User: Which surface does my nanobody cover on this Sel1 repeat family protein from Alphaproteobacteria?

Target: MSVAAAEMVGSADDLFRLGINFSVGRTGRADLVEAHKWFNLAAQRGSRSAILHREEIASELSAGEIARALRAAREWIATH

Starting nanobody: QVQLVESGGGLVQAEGSLRLSCLVSGDDFNVGSVGWYRQAPGKQREFVARISSRGRIKYADSVRGRFTISKDNSKKTLYLQMGSLQPEDTAVYYCRLLAYEEYWGQGTQVTVSS

Folding the sequences together gives this model.
Amino acid sequence: MSVAAAEMVGSADDLFRLGINFSVGRTGRADLVEAHKWFNLAAQRGSRSAILHREEIASELSAGEIARALRAAREWIATH
Amino acid sequence: QVQLVESGGGLVQAEGSLRLSCLVSGDDFNVGSVGWYRQAPGKQREFVARISSRGRIKYADSVRGRFTISKDNSKKTLYLQMGSLQPEDTAVYYCRLLAYEEYWGQGTQVTVSS
């Protein structure tokens, strides 16, 4: 699932799979801040698995990184 | 279908040691985050230790230096070596696998007497 496809569809499962891809590095290097953003968006759409994975990722991120991920999620909602 | 079976709990005196094992059925063991949680009577379940899907190990502050988590991918078994046990470590210990979905074992009782 690409970022563009997730933006068009937006289902909780689509957003969750996008978070998984970033967490394992499917699009290159793993990007845990990006993964956290997508898990947060998926959780807001009702994905219970995303809540669990967001908590797992958060344990590996600094408070500053979490704040950046949350801001990116809010920005995504505002522009989509 | 994924099943998790804990073993190795029991009664031990303070300062003693125990080794817990968790046998996981299914292919998700090798790609998931695996860990240990515990729940004492009247308390919420709390994190003890985990090995993330990327291989990073984390411990709760209360067990750091006393507990060691490890796994054997060929045996699909997660371990928790518990040393310098104290009465406050008394709890039911649960094995957890987080893959796409979350799976829990039935728990094994650890009782530390003073």

Reply: It covers a helical patch mixing acidic and hydrophobic side chains. Binder R50 and R96 form salt bridges with target E56, which also hydrogen-bonds to binder S33, while binder R54 and R56 pair with target E60. In CDR3, L98 rests against target L52, H53 and E56. Numbering is sequential along each chain, not by an antibody scheme. All structures and outcomes here are computed predictions, not assay results.

User: Evaluate Y100S+E102V: better binder, worse binder, or equivalent?

Reply: Y100S+E102V is predicted to be worse. In CDR3, Y100 lies against target F16 and E102 against target L52. Shorter side chains may leave those hydrophobic groups uncovered, but the variant cannot be placed reliably, and neither substitution can be blamed alone.

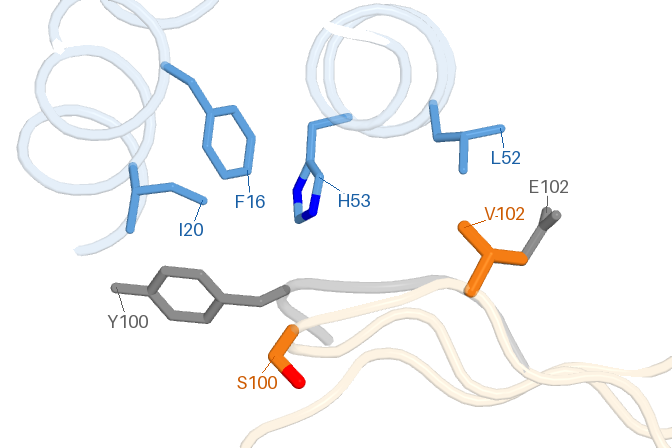
Y100S+E102V is overlaid on the earlier pose, with old side chains gray, new ones orange, and target F16, I20, L52 and H53 blue. Dashes in these pictures mark polar contacts in a single prediction; some don't hold up in repeat predictions, and the text doesn't count them.

User: Does S33G+A99L strengthen the binder's hold?

Reply: No, predicted binding gets far weaker, with no dependable pose. Glycine removes the CDR1 hydroxyl that bonds to target E56. A99 in CDR3 makes a backbone hydrogen bond to target H53, and leucine may crowd that close approach.

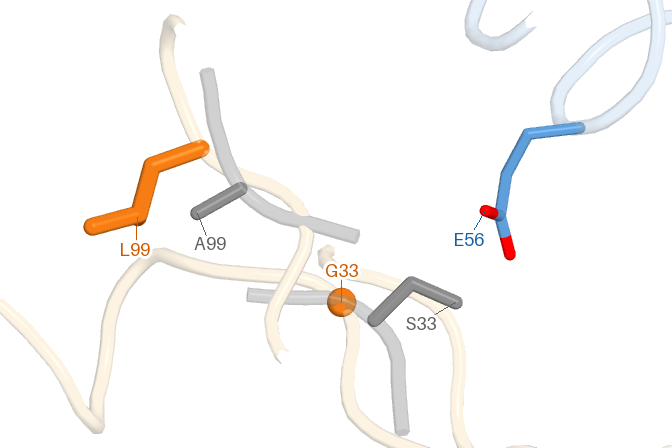
S33G+A99L is shown with target E56.

User: Is S52H+L98R likely to strengthen binding?

Reply: No, it is expected to weaken it greatly. S52 in CDR2 only grazes target E56 and E60, whereas binder L98 sits against target L52, H53 and E56. Putting a charge in that leucine's place is a plausible cost, though the pose is unresolved and histidine may contribute.

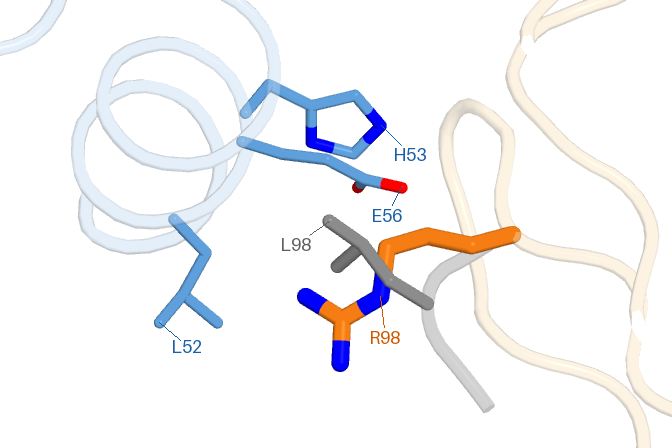
L98R is shown with target L52, H53 and E56.

User: A colleague and I disagree about L98Y+Y100R. Does it bind more poorly or more strongly?

Reply: Far more poorly, according to the prediction. A bulky ring replaces the leucine beside target L52, and a charged chain replaces the aromatic partner of target F16. Both could spoil CDR3's hydrophobic fit, but no trustworthy arrangement emerges to confirm that.

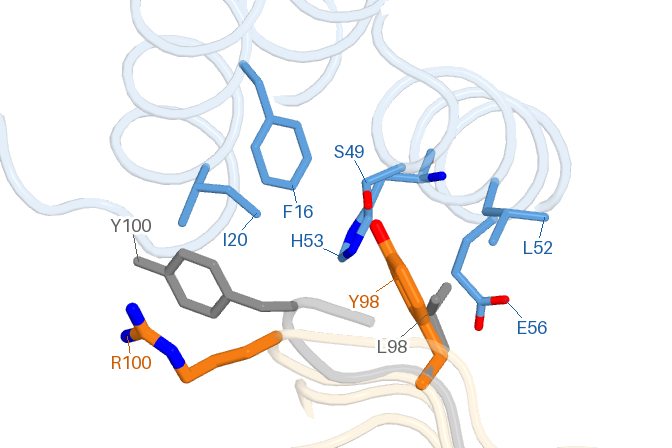
L98Y+Y100R is overlaid on the earlier pose near target F16, L52, H53 and E56.

User: Is S53G+R54S predicted to be the better binder?

Reply: Yes, predicted better, so it replaces the start as the working design. In CDR2, R54 gives up its contact with target L32 and its salt bridge to E60. S54 and the previously unengaged position 53 now brush target S23 and V24, and binder R50 settles against target E56. Smaller residues may let the loop seat better, though their separate contributions are unknown.

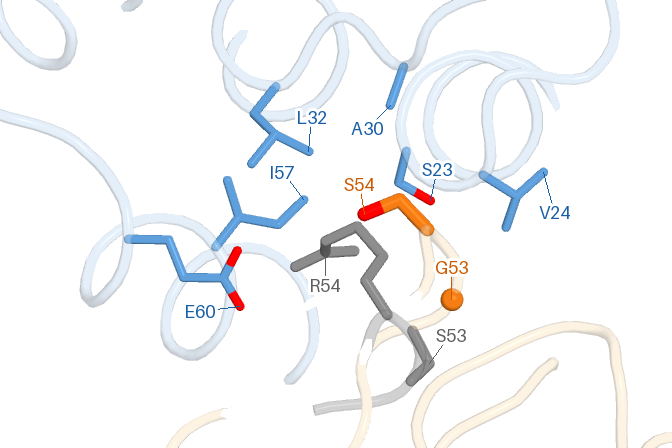
S53G+R54S is shown with target S23, V24, L32 and E60.

User: How does S33R affect recognition of the target?

Reply: Modelled recognition suffers badly, and the binder finds no clear placement. Arginine might seem suited to acidic target E56, but serine already reaches it with a hydrogen bond. This CDR1 site probably lacks room for a long side chain.

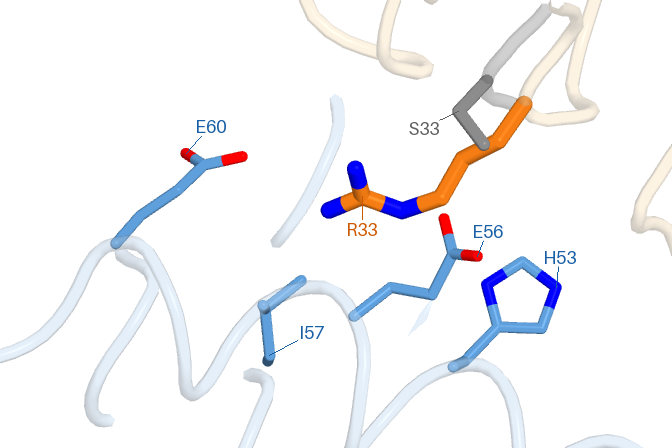
S33R is shown with target H53, E56, I57 and E60.

User: Evaluate L98T: better, worse, or equivalent?

Reply: L98T is computed to be far worse. Threonine is shorter and more polar than leucine, so it probably cannot fill the space against target L52, H53 and E56. Its own contacts are uncertain, but this trial isolates position 98 as sensitive.

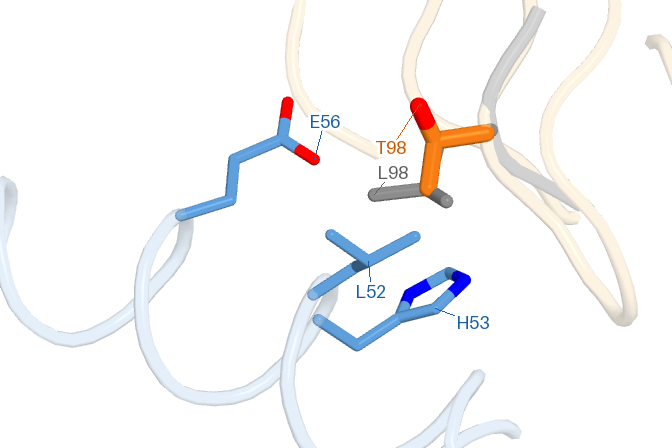
L98T is shown with target L52, H53 and E56.

User: Does S52R+S54G strengthen the hold on the target?

Reply: Yes, it strengthens predicted binding, and both substitutions are kept. Where S52 only skims target E60, R52 forms salt bridges with E56 and E60 and lies along target S23 and I57. G54 retains a faint contact with target V24. Arginine's reach and charge plausibly suit this acidic patch, although glycine may also help the loop accommodate it.

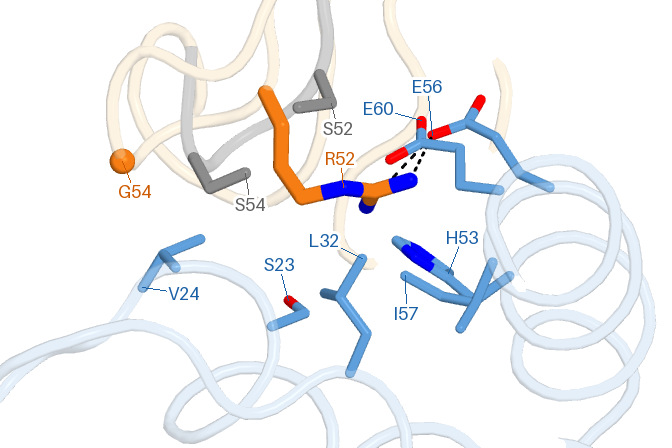
S52R+S54G is shown with target S23, V24, E56, I57 and E60.

User: Is D28E likely to strengthen binding?

Reply: Yes, that is the prediction, and D28E joins the working design. This CDR1 side chain gains a carbon and keeps its charge. Neither version touches the target consistently, so the contacts do not explain the gain.

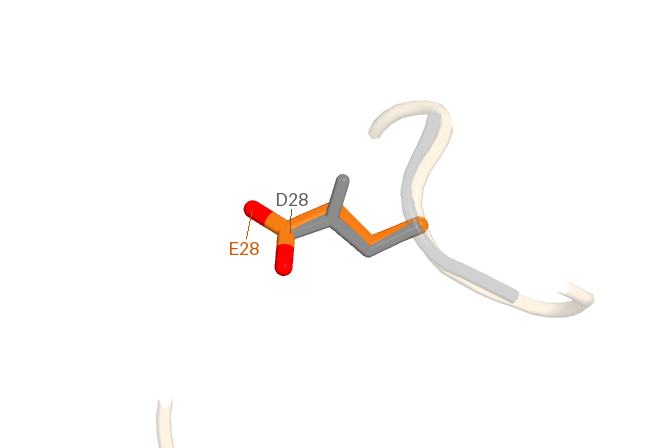
D28E is shown with no target residue close enough to draw.

User: My colleague asks about G32R. Does it bind more poorly or more strongly than the working design?

Reply: It is predicted to bind far more poorly. G32 in CDR1 lightly touches target V24 and H53, while arginine finds no lasting partner. Despite new contacts elsewhere, binder V31 leaves target I20, and binder R52 loses its salt bridge to target E56. The added bulk may displace the neighbouring loops.

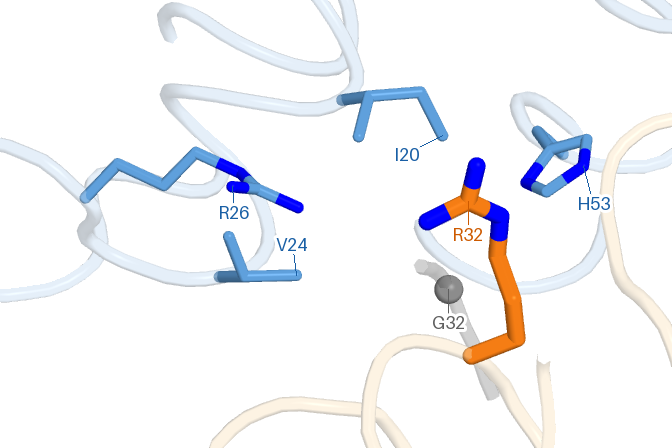
G32R is shown with target I20, V24, R26 and H53.

User: Is G53N+A99S predicted to be the better binder?

Reply: No, predicted worse. N53 meets target V24 more fully than glycine does, and S99 keeps the backbone bond to target H53. Other contacts also form, but binder K58 loses its hydrogen bond to the backbone of target S59. These mixed changes give no clear explanation.

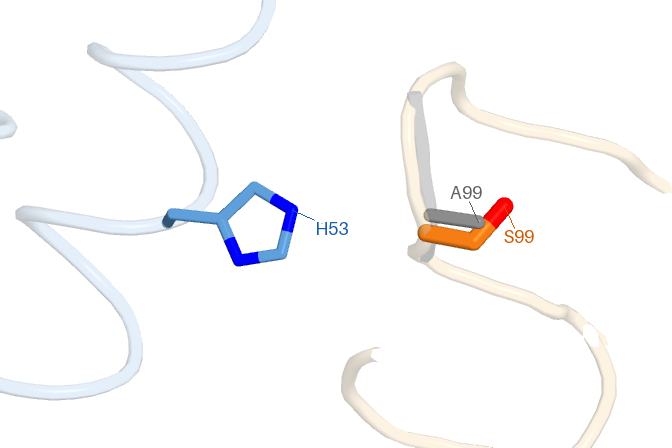
A99S is shown with target H53.

User: What does L98I do to recognition?

Reply: Predicted recognition suffers. Isoleucine keeps contact with target L52 and H53 but not E56, and binder R96 loses its salt bridge to that glutamate, although hydrogen bonds form elsewhere. Branching nearer the backbone seems to fit less well, suggesting that shape matters alongside hydrophobicity.

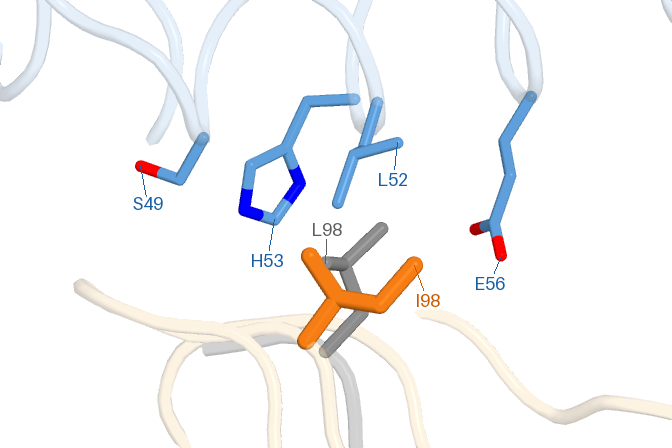
L98I is shown with target S49, L52, H53 and E56.

User: Evaluate A99K: better, worse, or equivalent?

Reply: A99K is modelled as far worse. The backbone bond to target H53 survives, but binder V31 parts from target I20 and binder L98 from target E56. Lysine gains no contact of its own and may nudge its neighbours out of place.

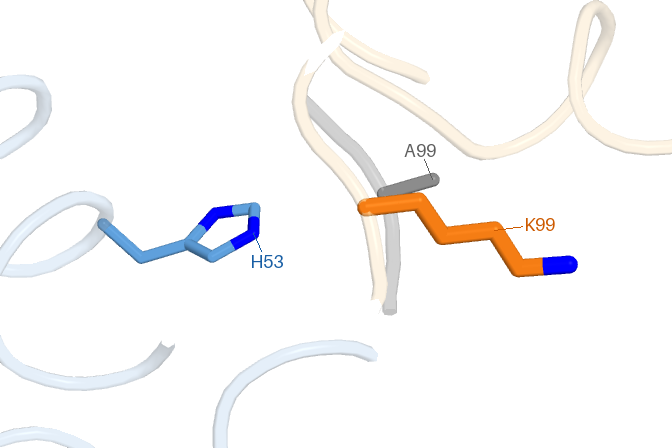
A99K is shown with target H53.

User: Does L98R alone strengthen the hold?

Reply: No, computed binding gets much weaker. Arginine hydrogen-bonds to target H53 and lies against it, but gives up leucine's contacts with L52 and E56. The binder shifts, pairing its E28 with target R26 while its S33 and R50 lose hydrogen bonds to target E56. The original arrangement apparently cannot accommodate arginine here.

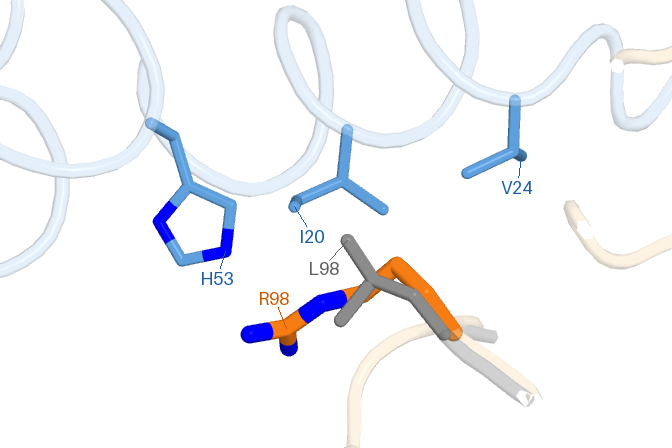
L98R is shown near target I20, V24 and H53, with the old binder overlaid on the new pose.

User: Is S33Y+A99L likely to strengthen binding?

Reply: No, it is expected to weaken it sharply. Tyrosine presses against target H53 and E56 in place of serine's hydrogen bond, while L99 keeps the backbone bond to H53. Some contacts appear elsewhere, but binder V31 leaves target I20, and binder R50 loses its packing against target E56 and its bond to S59. Either larger residue could be crowding the interface.

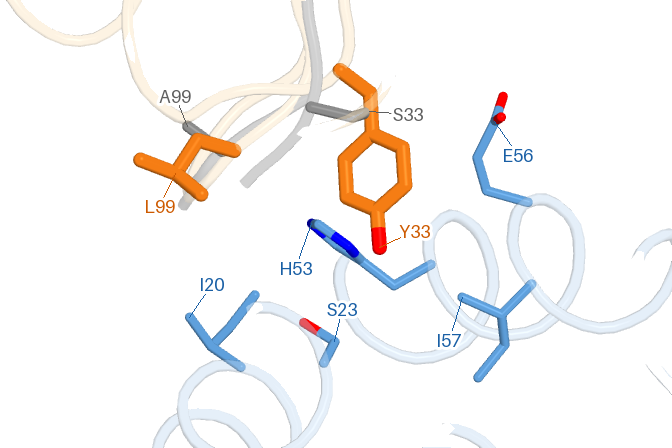
S33Y+A99L is shown with target I20, H53 and E56.

User: My colleague also asks about Y100W. How does its binding compare with the working design's?

Reply: Predicted binding is comparable, so tyrosine stays. Tryptophan preserves the contact with target F16 and the backbone hydrogen bond to target S49, and also reaches R17. Either aromatic ring seems adequate, and the extra contact brings no evident benefit.

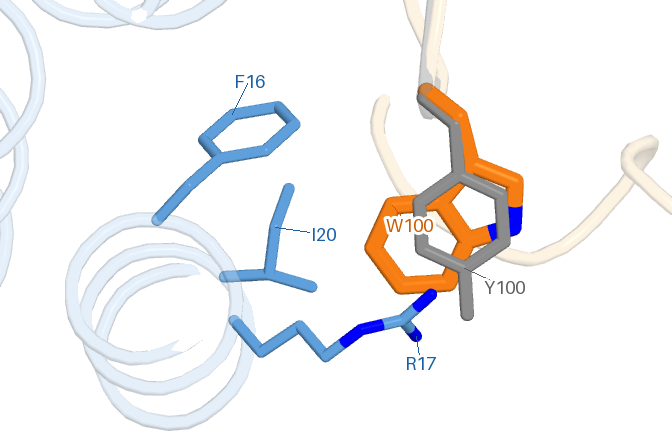
Y100W is shown with target F16, R17 and I20.

User: Is R52K+L98D predicted to be the better binder?

Reply: No, predicted far worse, with no reliable pose. Lysine keeps the charge but lacks the broad guanidinium group of R52, which lies against target S23, E56 and I57. Aspartate replaces leucine's hydrophobic surface with a negative charge near target E56. Repulsion is plausible, but the two effects cannot be separated.

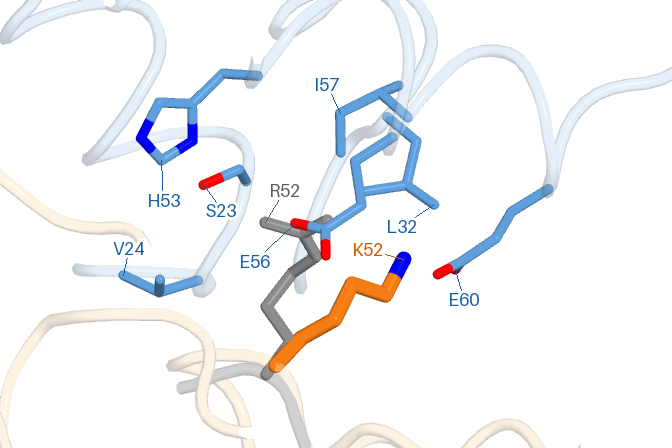
R52K is overlaid on the earlier pose near target S23, E56, I57 and E60.

User: Which design is best overall, and what does this target want from a binder?

Reply: The best carries D28E+S52R+S53G+R54G. It is predicted to bind far better than the start, with a confidently modelled interface.

Final nanobody: QVQLVESGGGLVQAEGSLRLSCLVSGDEFNVGSVGWYRQAPGKQREFVARIRGGGRIKYADSVRGRFTISKDNSKKTLYLQMGSLQPEDTAVYYCRLLAYEEYWGQGTQVTVSS

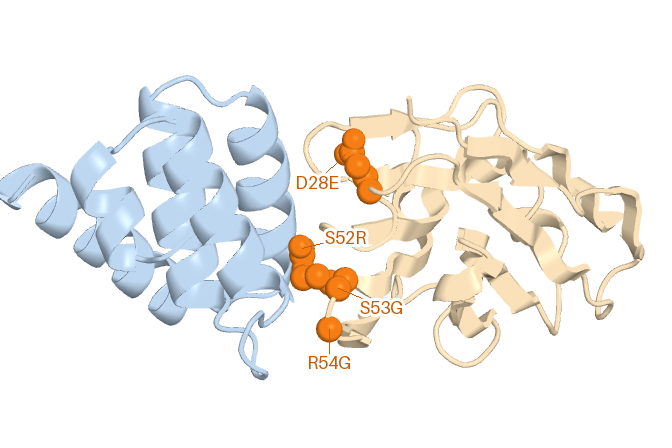
The whole final complex shows the target in pale blue and the binder in pale orange, with side chains that differ from the start as orange spheres.

The predictions favor positive side chains around target E56 and E60, supplied by binder R50, R52, R56, K58 and R96. Beside them, they favor leucine at binder position 98 against target L52 and H53, and an aromatic ring at 100 against target F16. Binder V31 and E102 add contacts with target I20 and L52, respectively.

They also favor small binder residues: G32, S33 with its hydrogen bond to target E56, and A99 with its backbone bond to target H53. The glycines at binder positions 53 and 54 are supported only as parts of paired substitutions, and E28 is favored for no visible reason. Avoid adding bulk at 32, 33 or 99, or replacing L98 even with isoleucine. Positive charge appears useful only where it has room to reach the target's glutamates.